Shaping a minibinder against a Streptomyces GNAT family N-acetyltransferase

The target, the N-acetyltransferase or possibly one domain of it: MRPLCTDAVRAEASALVEDRLGWLARRGLPAPARGDIPALFRDDEHESAGLFEDDILLGCLILNRQPNLAHWGTAGAGPSLFLDHVHTLPGRSDDIVRLITLWASDHAARLGLPHVRAEAPARHDLSVDPIARFLDRLKHMGWEIRGTGQCTNGERTARLELRAEHRHGLTHLIRCTIPLPPGTDRSAS

The starting binder, 64 residues long: SEEEVMRIWRTAKRIVRRLKKRYLPGNPKAKMKVIRPLYRFRDWLFRRYGVLSPEERLAERYRR

Structure prediction before any mutation:
Amino acid sequence: MRPLCTDAVRAEASALVEDRLGWLARRGLPAPARGDIPALFRDDEHESAGLFEDDILLGCLILNRQPNLAHWGTAGAGPSLFLDHVHTLPGRSDDIVRLITLWASDHAARLGLPHVRAEAPARHDLSVDPIARFLDRLKHMGWEIRGTGQCTNGERTARLELRAEHRHGLTHLIRCTIPLPPGTDRSAS
Amino acid sequence: SEEEVMRIWRTAKRIVRRLKKRYLPGNPKAKMKVIRPLYRFRDWLFRRYGVLSPEERLAERYRR
């Protein structure tokens, strides 16, 4: 997992996002209704990160270490690492999401945060299809659904929470070059 | 054998990397169109010969 800190890798992340959104549209699957999401990855104002195999970008996301989850109510209380705009290569998304889940849980624990949180699409017809199956797969990865409601852009979402947990040796298997704040890690990794 | 499968996969990655460098520099949208079928090929190859992907091996190691 690497920070997207150059224009070149931000452009790769933007292209992956565009490809993923196009793939969803061709299949009639839920996609964000508004906003220029690829542009968020071109912007250096967000903490964006990517999962790579060699030089190939497999997934990207935006990290928020101090999320405003007031709209979750009491379920959003307490510190968390928020994963926003998670996008992965089509076709094997569950495998890549599994890696991001493992990494995010371990990374949040290294930051001293007790939870990882995210929002996933939760359309009115949750019982019908790919979204419900996707949420069920997230539950098998350890995510809990803390509720449903509108996100800040008005779309209906499922509110997801994952326990932060150190995983011994994970940083040797999913290497992370994202800097930790001073004093959050007492040992070399 | 698993070793032969991994050699085939590494060769496929190398070919695509050379293609991207030679014909698609500075074109991330076109690179993405090549990467997608590459990973579909990997998934087919690994499933065909019963080889776990790196993602699956990590999931097994950290299964709780």

The site has an acidic side, with target E12, E18, D19, E53, D54 and D55 around hydrophobic L16, I56, L58 and L89. Binder helices 1 and 2 meet this side, while helix 3 lies against a hydrophobic patch at target L99, L170, L173 and I174. All structures and outcomes here are computed predictions, so experiments might show something different.

What does Y39->L/E56->W do? Binder Y39 hydrogen-bonds to target E53 and rests against I56, L58 and L89; binder E56 has no lasting partner.

Result: The candidate is inferior by the score, and the starting design remains the current lead. No reliable placement emerges. Losing the tyrosine's ring and hydroxyl may matter, but the tryptophan could also contribute.

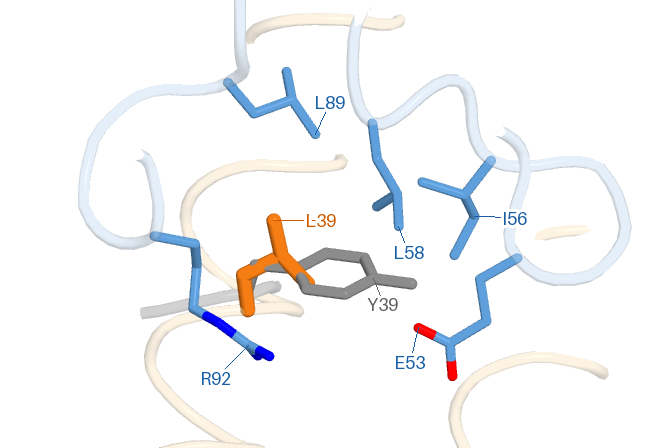
Y39->L, with the old side chain gray, the new one orange, and target E53, I56, L58 and L89 blue. Throughout, dashed lines are the polar contacts of just the one model drawn; some don't hold up in repeat predictions, and the text doesn't count them.

How does R36->M/Y62->H fare? Binder R36 forms a salt bridge with target D19. Binder Y62 lies against target R167, L170 and L173 and hydrogen-bonds to the backbone of H168 and L170.

Result: By the score it is inferior, and its position on the target is uncertain. Either the missing charge or the smaller ring could be responsible.

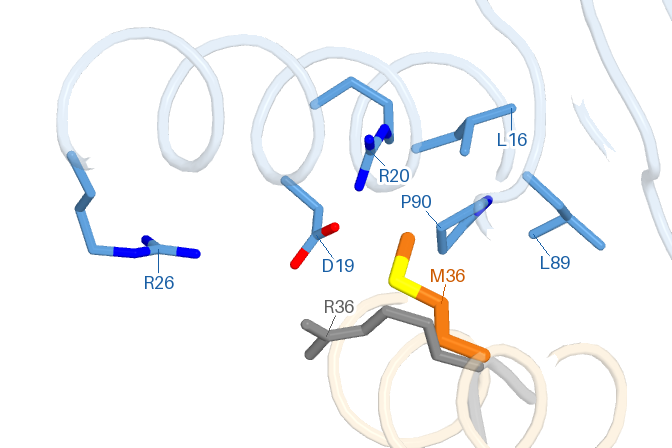
R36->M beside target D19, R26 and P90.

What follows from K29->A, which removes a helix 2 lysine paired with target E18?

Result: The score is essentially unchanged, and the lysine stays. Alanine only grazes target A15, suggesting that the salt bridge is dispensable here.

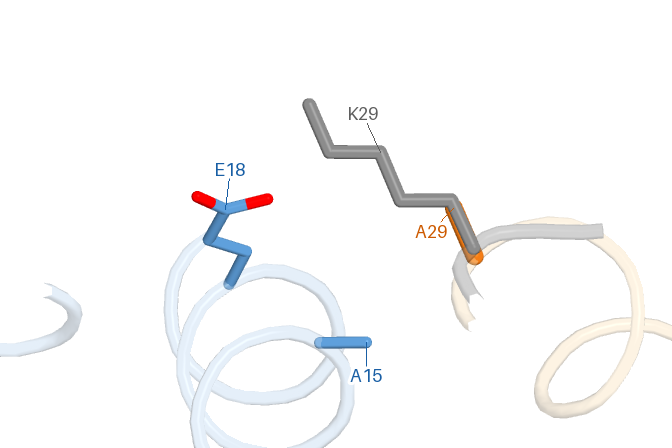
K29->A with target A15 and E18.

What about L58->I, where the binder's helix 3 leucine meets target L99, L173 and I174?

Result: Superior by the score, this becomes the current lead. Isoleucine keeps target L99 and L173, and binder Y62 gains contact with target H168. Branching nearer the backbone may suit the patch better.

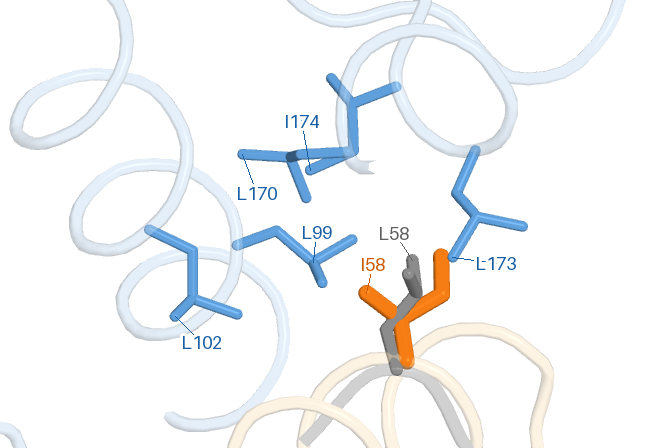
L58->I among target L99, L173 and I174.

How does K29->R/A59->I compare? Binder K29 pairs with target E18, and binder A59, on helix 3, touches target R98.

Result: The pair is superior by the score and is carried forward. Arginine preserves the salt bridge, while isoleucine reaches target D95 as well as R98. Added packing is a plausible reason, though neither mutation is tested alone.

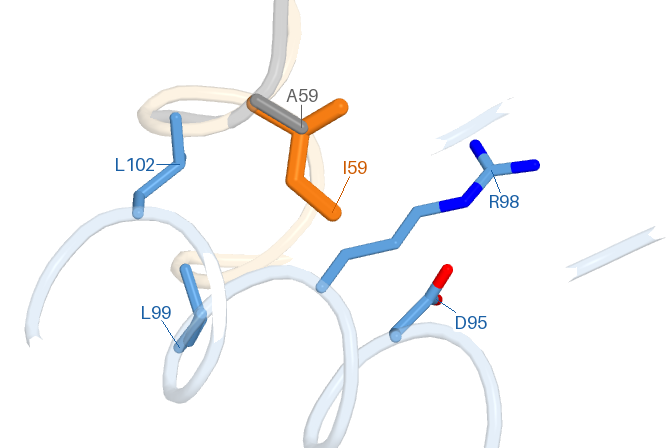
A59->I near target D95, R98 and L99.

What happens with M32->R? In the current lead, this helix 2 methionine sits against target L16 and D19.

Result: It is superior by the score and joins the lead. Arginine pairs with target E12, lies along A15 and L16, and hydrogen-bonds to the backbone of L57. Its long stem probably replaces methionine's packing while its tip adds polar contacts.

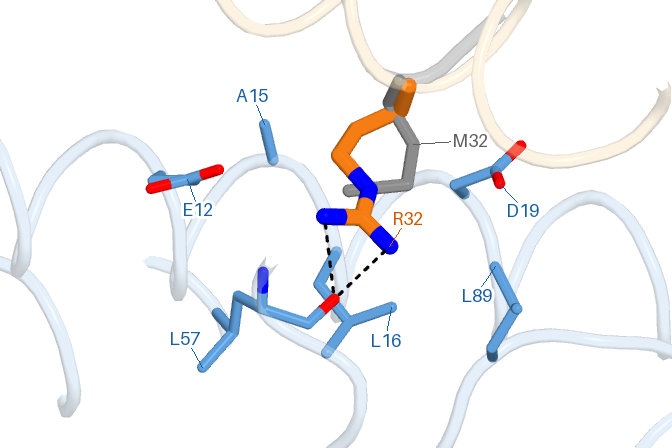
M32->R with target E12, A15, L16 and L57.

What does E55->Q/E56->Q do on helix 3? Binder E55 pairs with target R92 and touches L99, but sits near the like charge of E53. Binder E56 is similarly close to target D95.

Result: The candidate is far inferior by the score. Binder Q55 hydrogen-bonds to target E53, and binder Q56 brushes target D95. The salt bridge to target R92 disappears, as does that between binder K13 and target E53, perhaps outweighing the relief of repulsion.

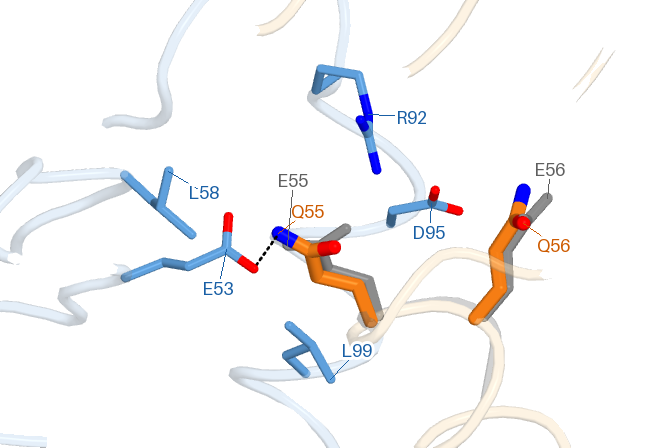
E55->Q/E56->Q with target E53, R92, D95 and L99.

How does R14->A/E55->Q fare? Binder R14, on helix 1, makes no consistent target contact, while binder E55 pairs with target R92.

Result: By the score this is far inferior. With no dependable arrangement of the complex, contacts cannot explain why.

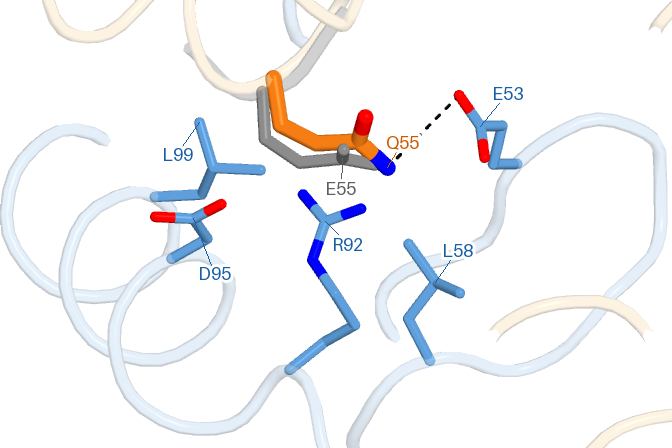
E55->Q near target E53, R92 and L99.

What about E55->Q/R63->Y? This replaces the same glutamate, along with a binder loop arginine near the like charge of target R98.

Result: It proves far inferior by the score. Tyrosine hydrogen-bonds to the backbone of target R98 and contacts R98, L102 and M141. Binder Q55 again bonds to target E53 while binder K13 loses its salt bridge there, a possible cost.

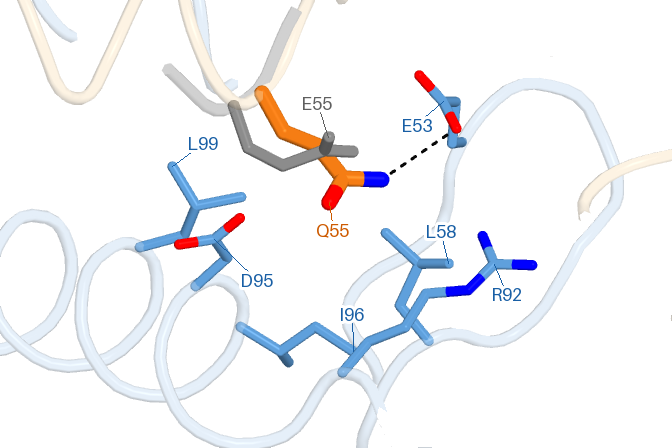
E55->Q among target E53, R92, D95 and L99.

What does E56->Q do alone, removing the binder's negative charge near target D95?

Result: It is about level by the score and is not kept. Glutamine scarcely reaches target D95, so that repulsion appears to matter little.

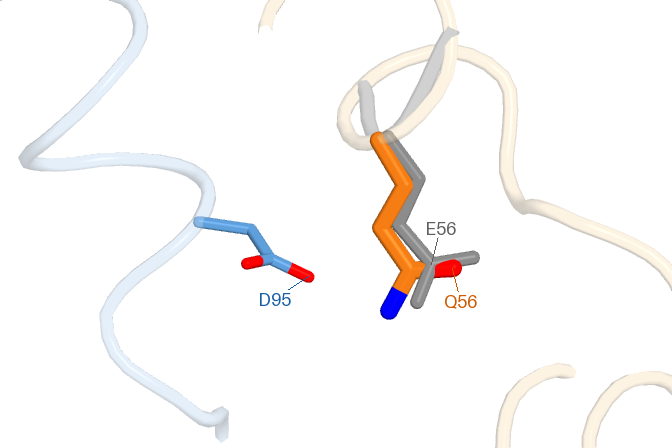
E56->Q beside target D95.

How does K13->H/P28->L compare? Binder K13, on helix 1, bridges target E53 and D54 and touches I56. Binder P28, on helix 2, rests on target A11 and A15.

Result: The candidate is far inferior by the score. Histidine touches target D54 and I56 without salt bridges, and leucine retains only target A11. A mostly neutral histidine probably suits these acids poorly, although the proline replacement may contribute.

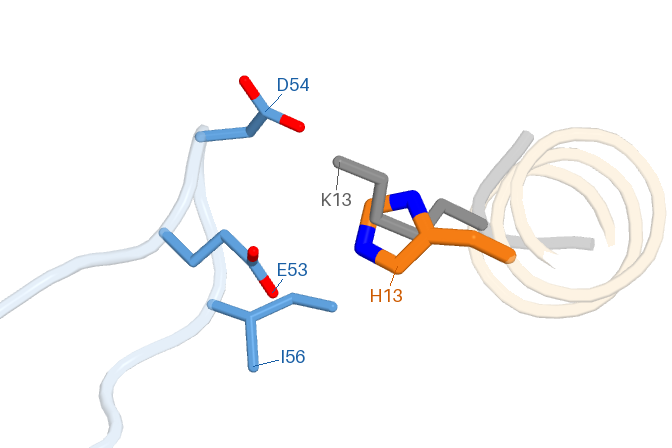
K13->H with target E53, D54 and I56.

What follows from K13->M/R63->K? Binder K13 pairs with those same acids, and binder R63 lies near target R98.

Result: This too is far inferior by the score. Methionine keeps only target I56, and the new lysine finds no stable partner. The lost charge at binder position 13 is again a likely cause, though not isolated.

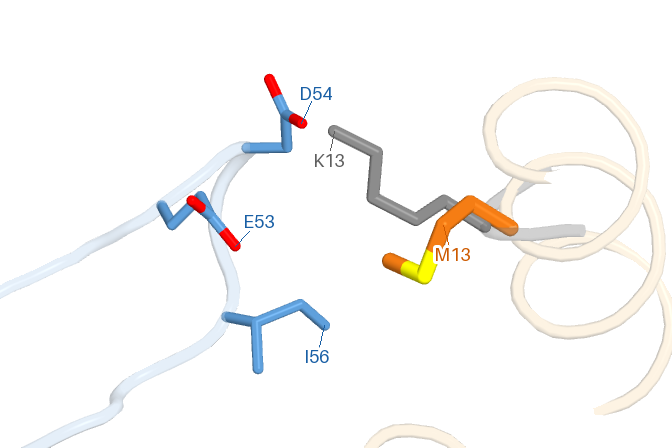
K13->M with target E53, D54 and I56.

What happens with I58->L/I59->R? In the current lead, binder I58 contacts target L99, L173 and I174, and binder I59 contacts target D95 and R98.

Result: Far inferior by the score, the candidate cannot be placed reliably. It undoes an earlier gain and may also bring a positive charge too near target R98.

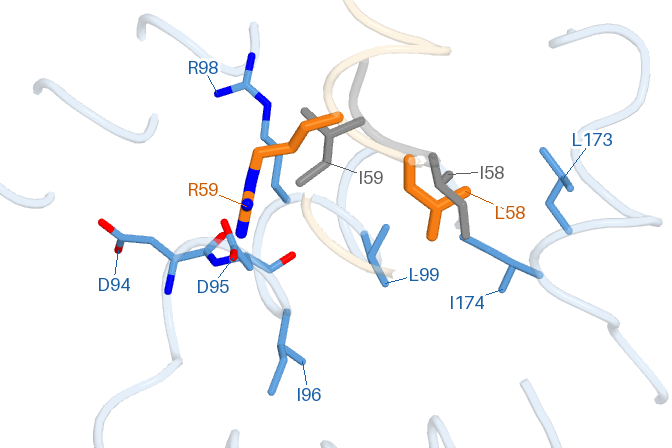
I58->L/I59->R laid onto the earlier design's pose, with target D95, R98, L99 and L173.

How does R10->E/E55->Q fare? Binder R10, on helix 1, has no regular target partner; binder E55 pairs with target R92 and sits near E53.

Result: It is superior by the score and becomes the current lead. Binder Q55 hydrogen-bonds to target E53 and contacts D95 and L99, while binder E10 lies near the like charge of target D54. Binder R42 switches its salt bridge from target E53 to D95, and binder K13 keeps its partners. That arrangement may explain the contrast with the other Q55 candidates, but neither mutation can be credited alone.

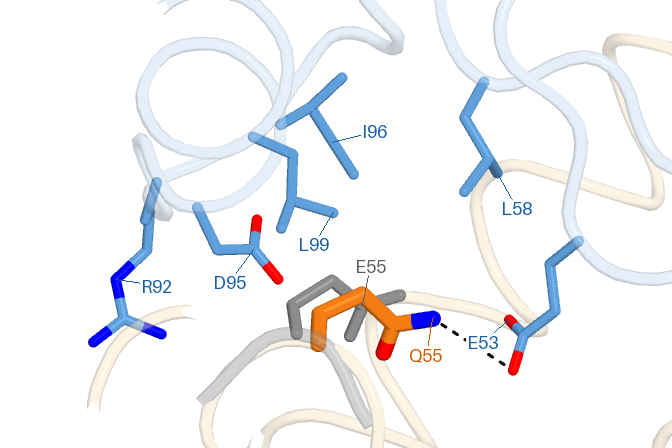
E55->Q with target E53, R92, D95 and L99.

What does R63->Y do alone, replacing the binder arginine near target R98?

Result: By the score it is far inferior. Tyrosine again engages target R98, L102 and M141, but binder K13 and R36 lose their salt bridges to target E53 and D19, respectively. Accommodating the ring may shift the binder at the expense of distant contacts.

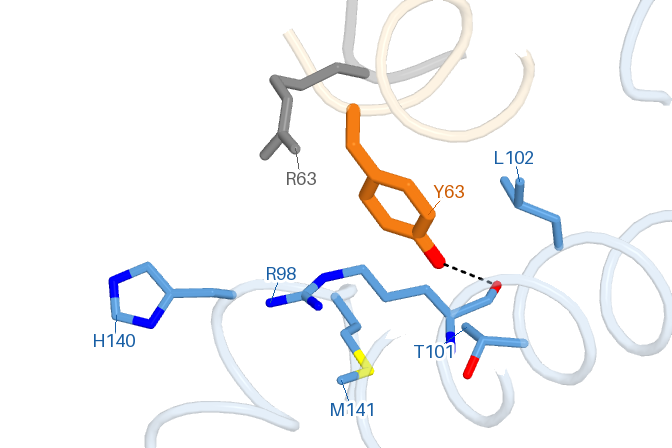
R63->Y among target R98, L102 and M141.

What about E56->Q in this lead, where binder E56 has no persistent target contact?

Result: Here it is inferior by the score. Glutamine just grazes target D95, and binder Q55 loses its contact with that residue. The mutation's effect seems to depend on the surrounding sequence.

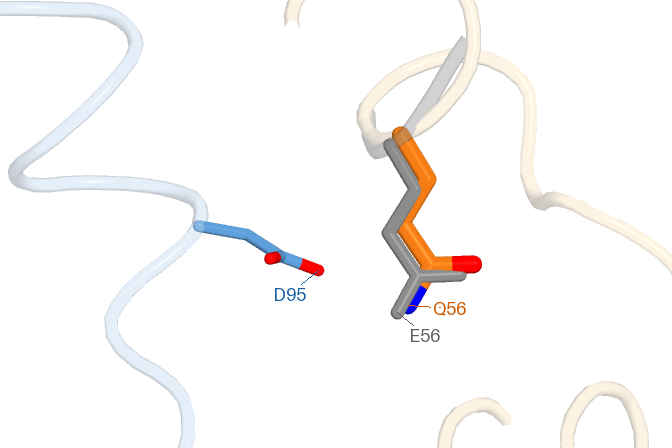
E56->Q near target D95.

What follows from R40->A, at a helix 2 arginine that has no steady hold on the target?

Result: The candidate is far inferior by the score. Alanine also lacks a partner, so local contacts offer no explanation. Binder D43 gains a salt bridge to target R92, while binder K13 and R42 lose theirs to target E53 and D95, respectively, suggesting an indirect effect.

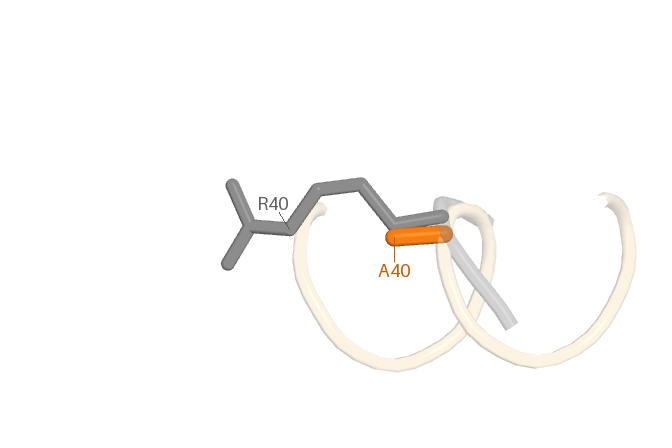
R40->A, with no target residue close enough to be drawn.

The best design carries R10->E/K29->R/M32->R/E55->Q/L58->I/A59->I. It is far superior to the start by the score, and its interface is predicted with confidence.

Its sequence: SEEEVMRIWETAKRIVRRLKKRYLPGNPRAKRKVIRPLYRFRDWLFRRYGVLSPQERIIERYRR

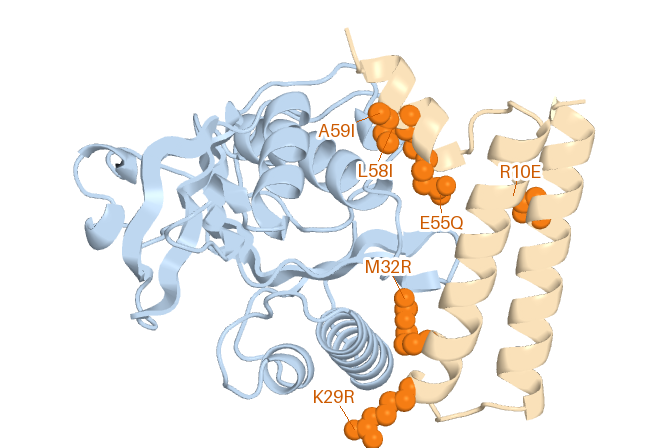
The final complex, with the target pale blue, the binder pale orange, and side chains that differ from the start as orange spheres.

The predictions favor long, positive binder side chains facing the target's acids: K13 and R17 on helix 1, and R32, R36 and R42 on helix 2. Binder R32 also supplies packing and a backbone hydrogen bond, whereas the charge at binder position 29 seems less important. At the hydrophobic patches, they favor a binder with isoleucine at 58 and, on evidence from paired mutations, isoleucine at 59 and tyrosines at 39 and 62 that both pack and hydrogen-bond. Binder Q55 is favored only alongside E10 among the combinations tried.

The predictions disfavor tyrosine at binder position 63 despite its added contacts, glutamines at both 55 and 56, and trimming R40 to alanine. Above all, they favor preserving the salt bridge from binder K13 to target E53, since every candidate modelled as losing it is far inferior by the score.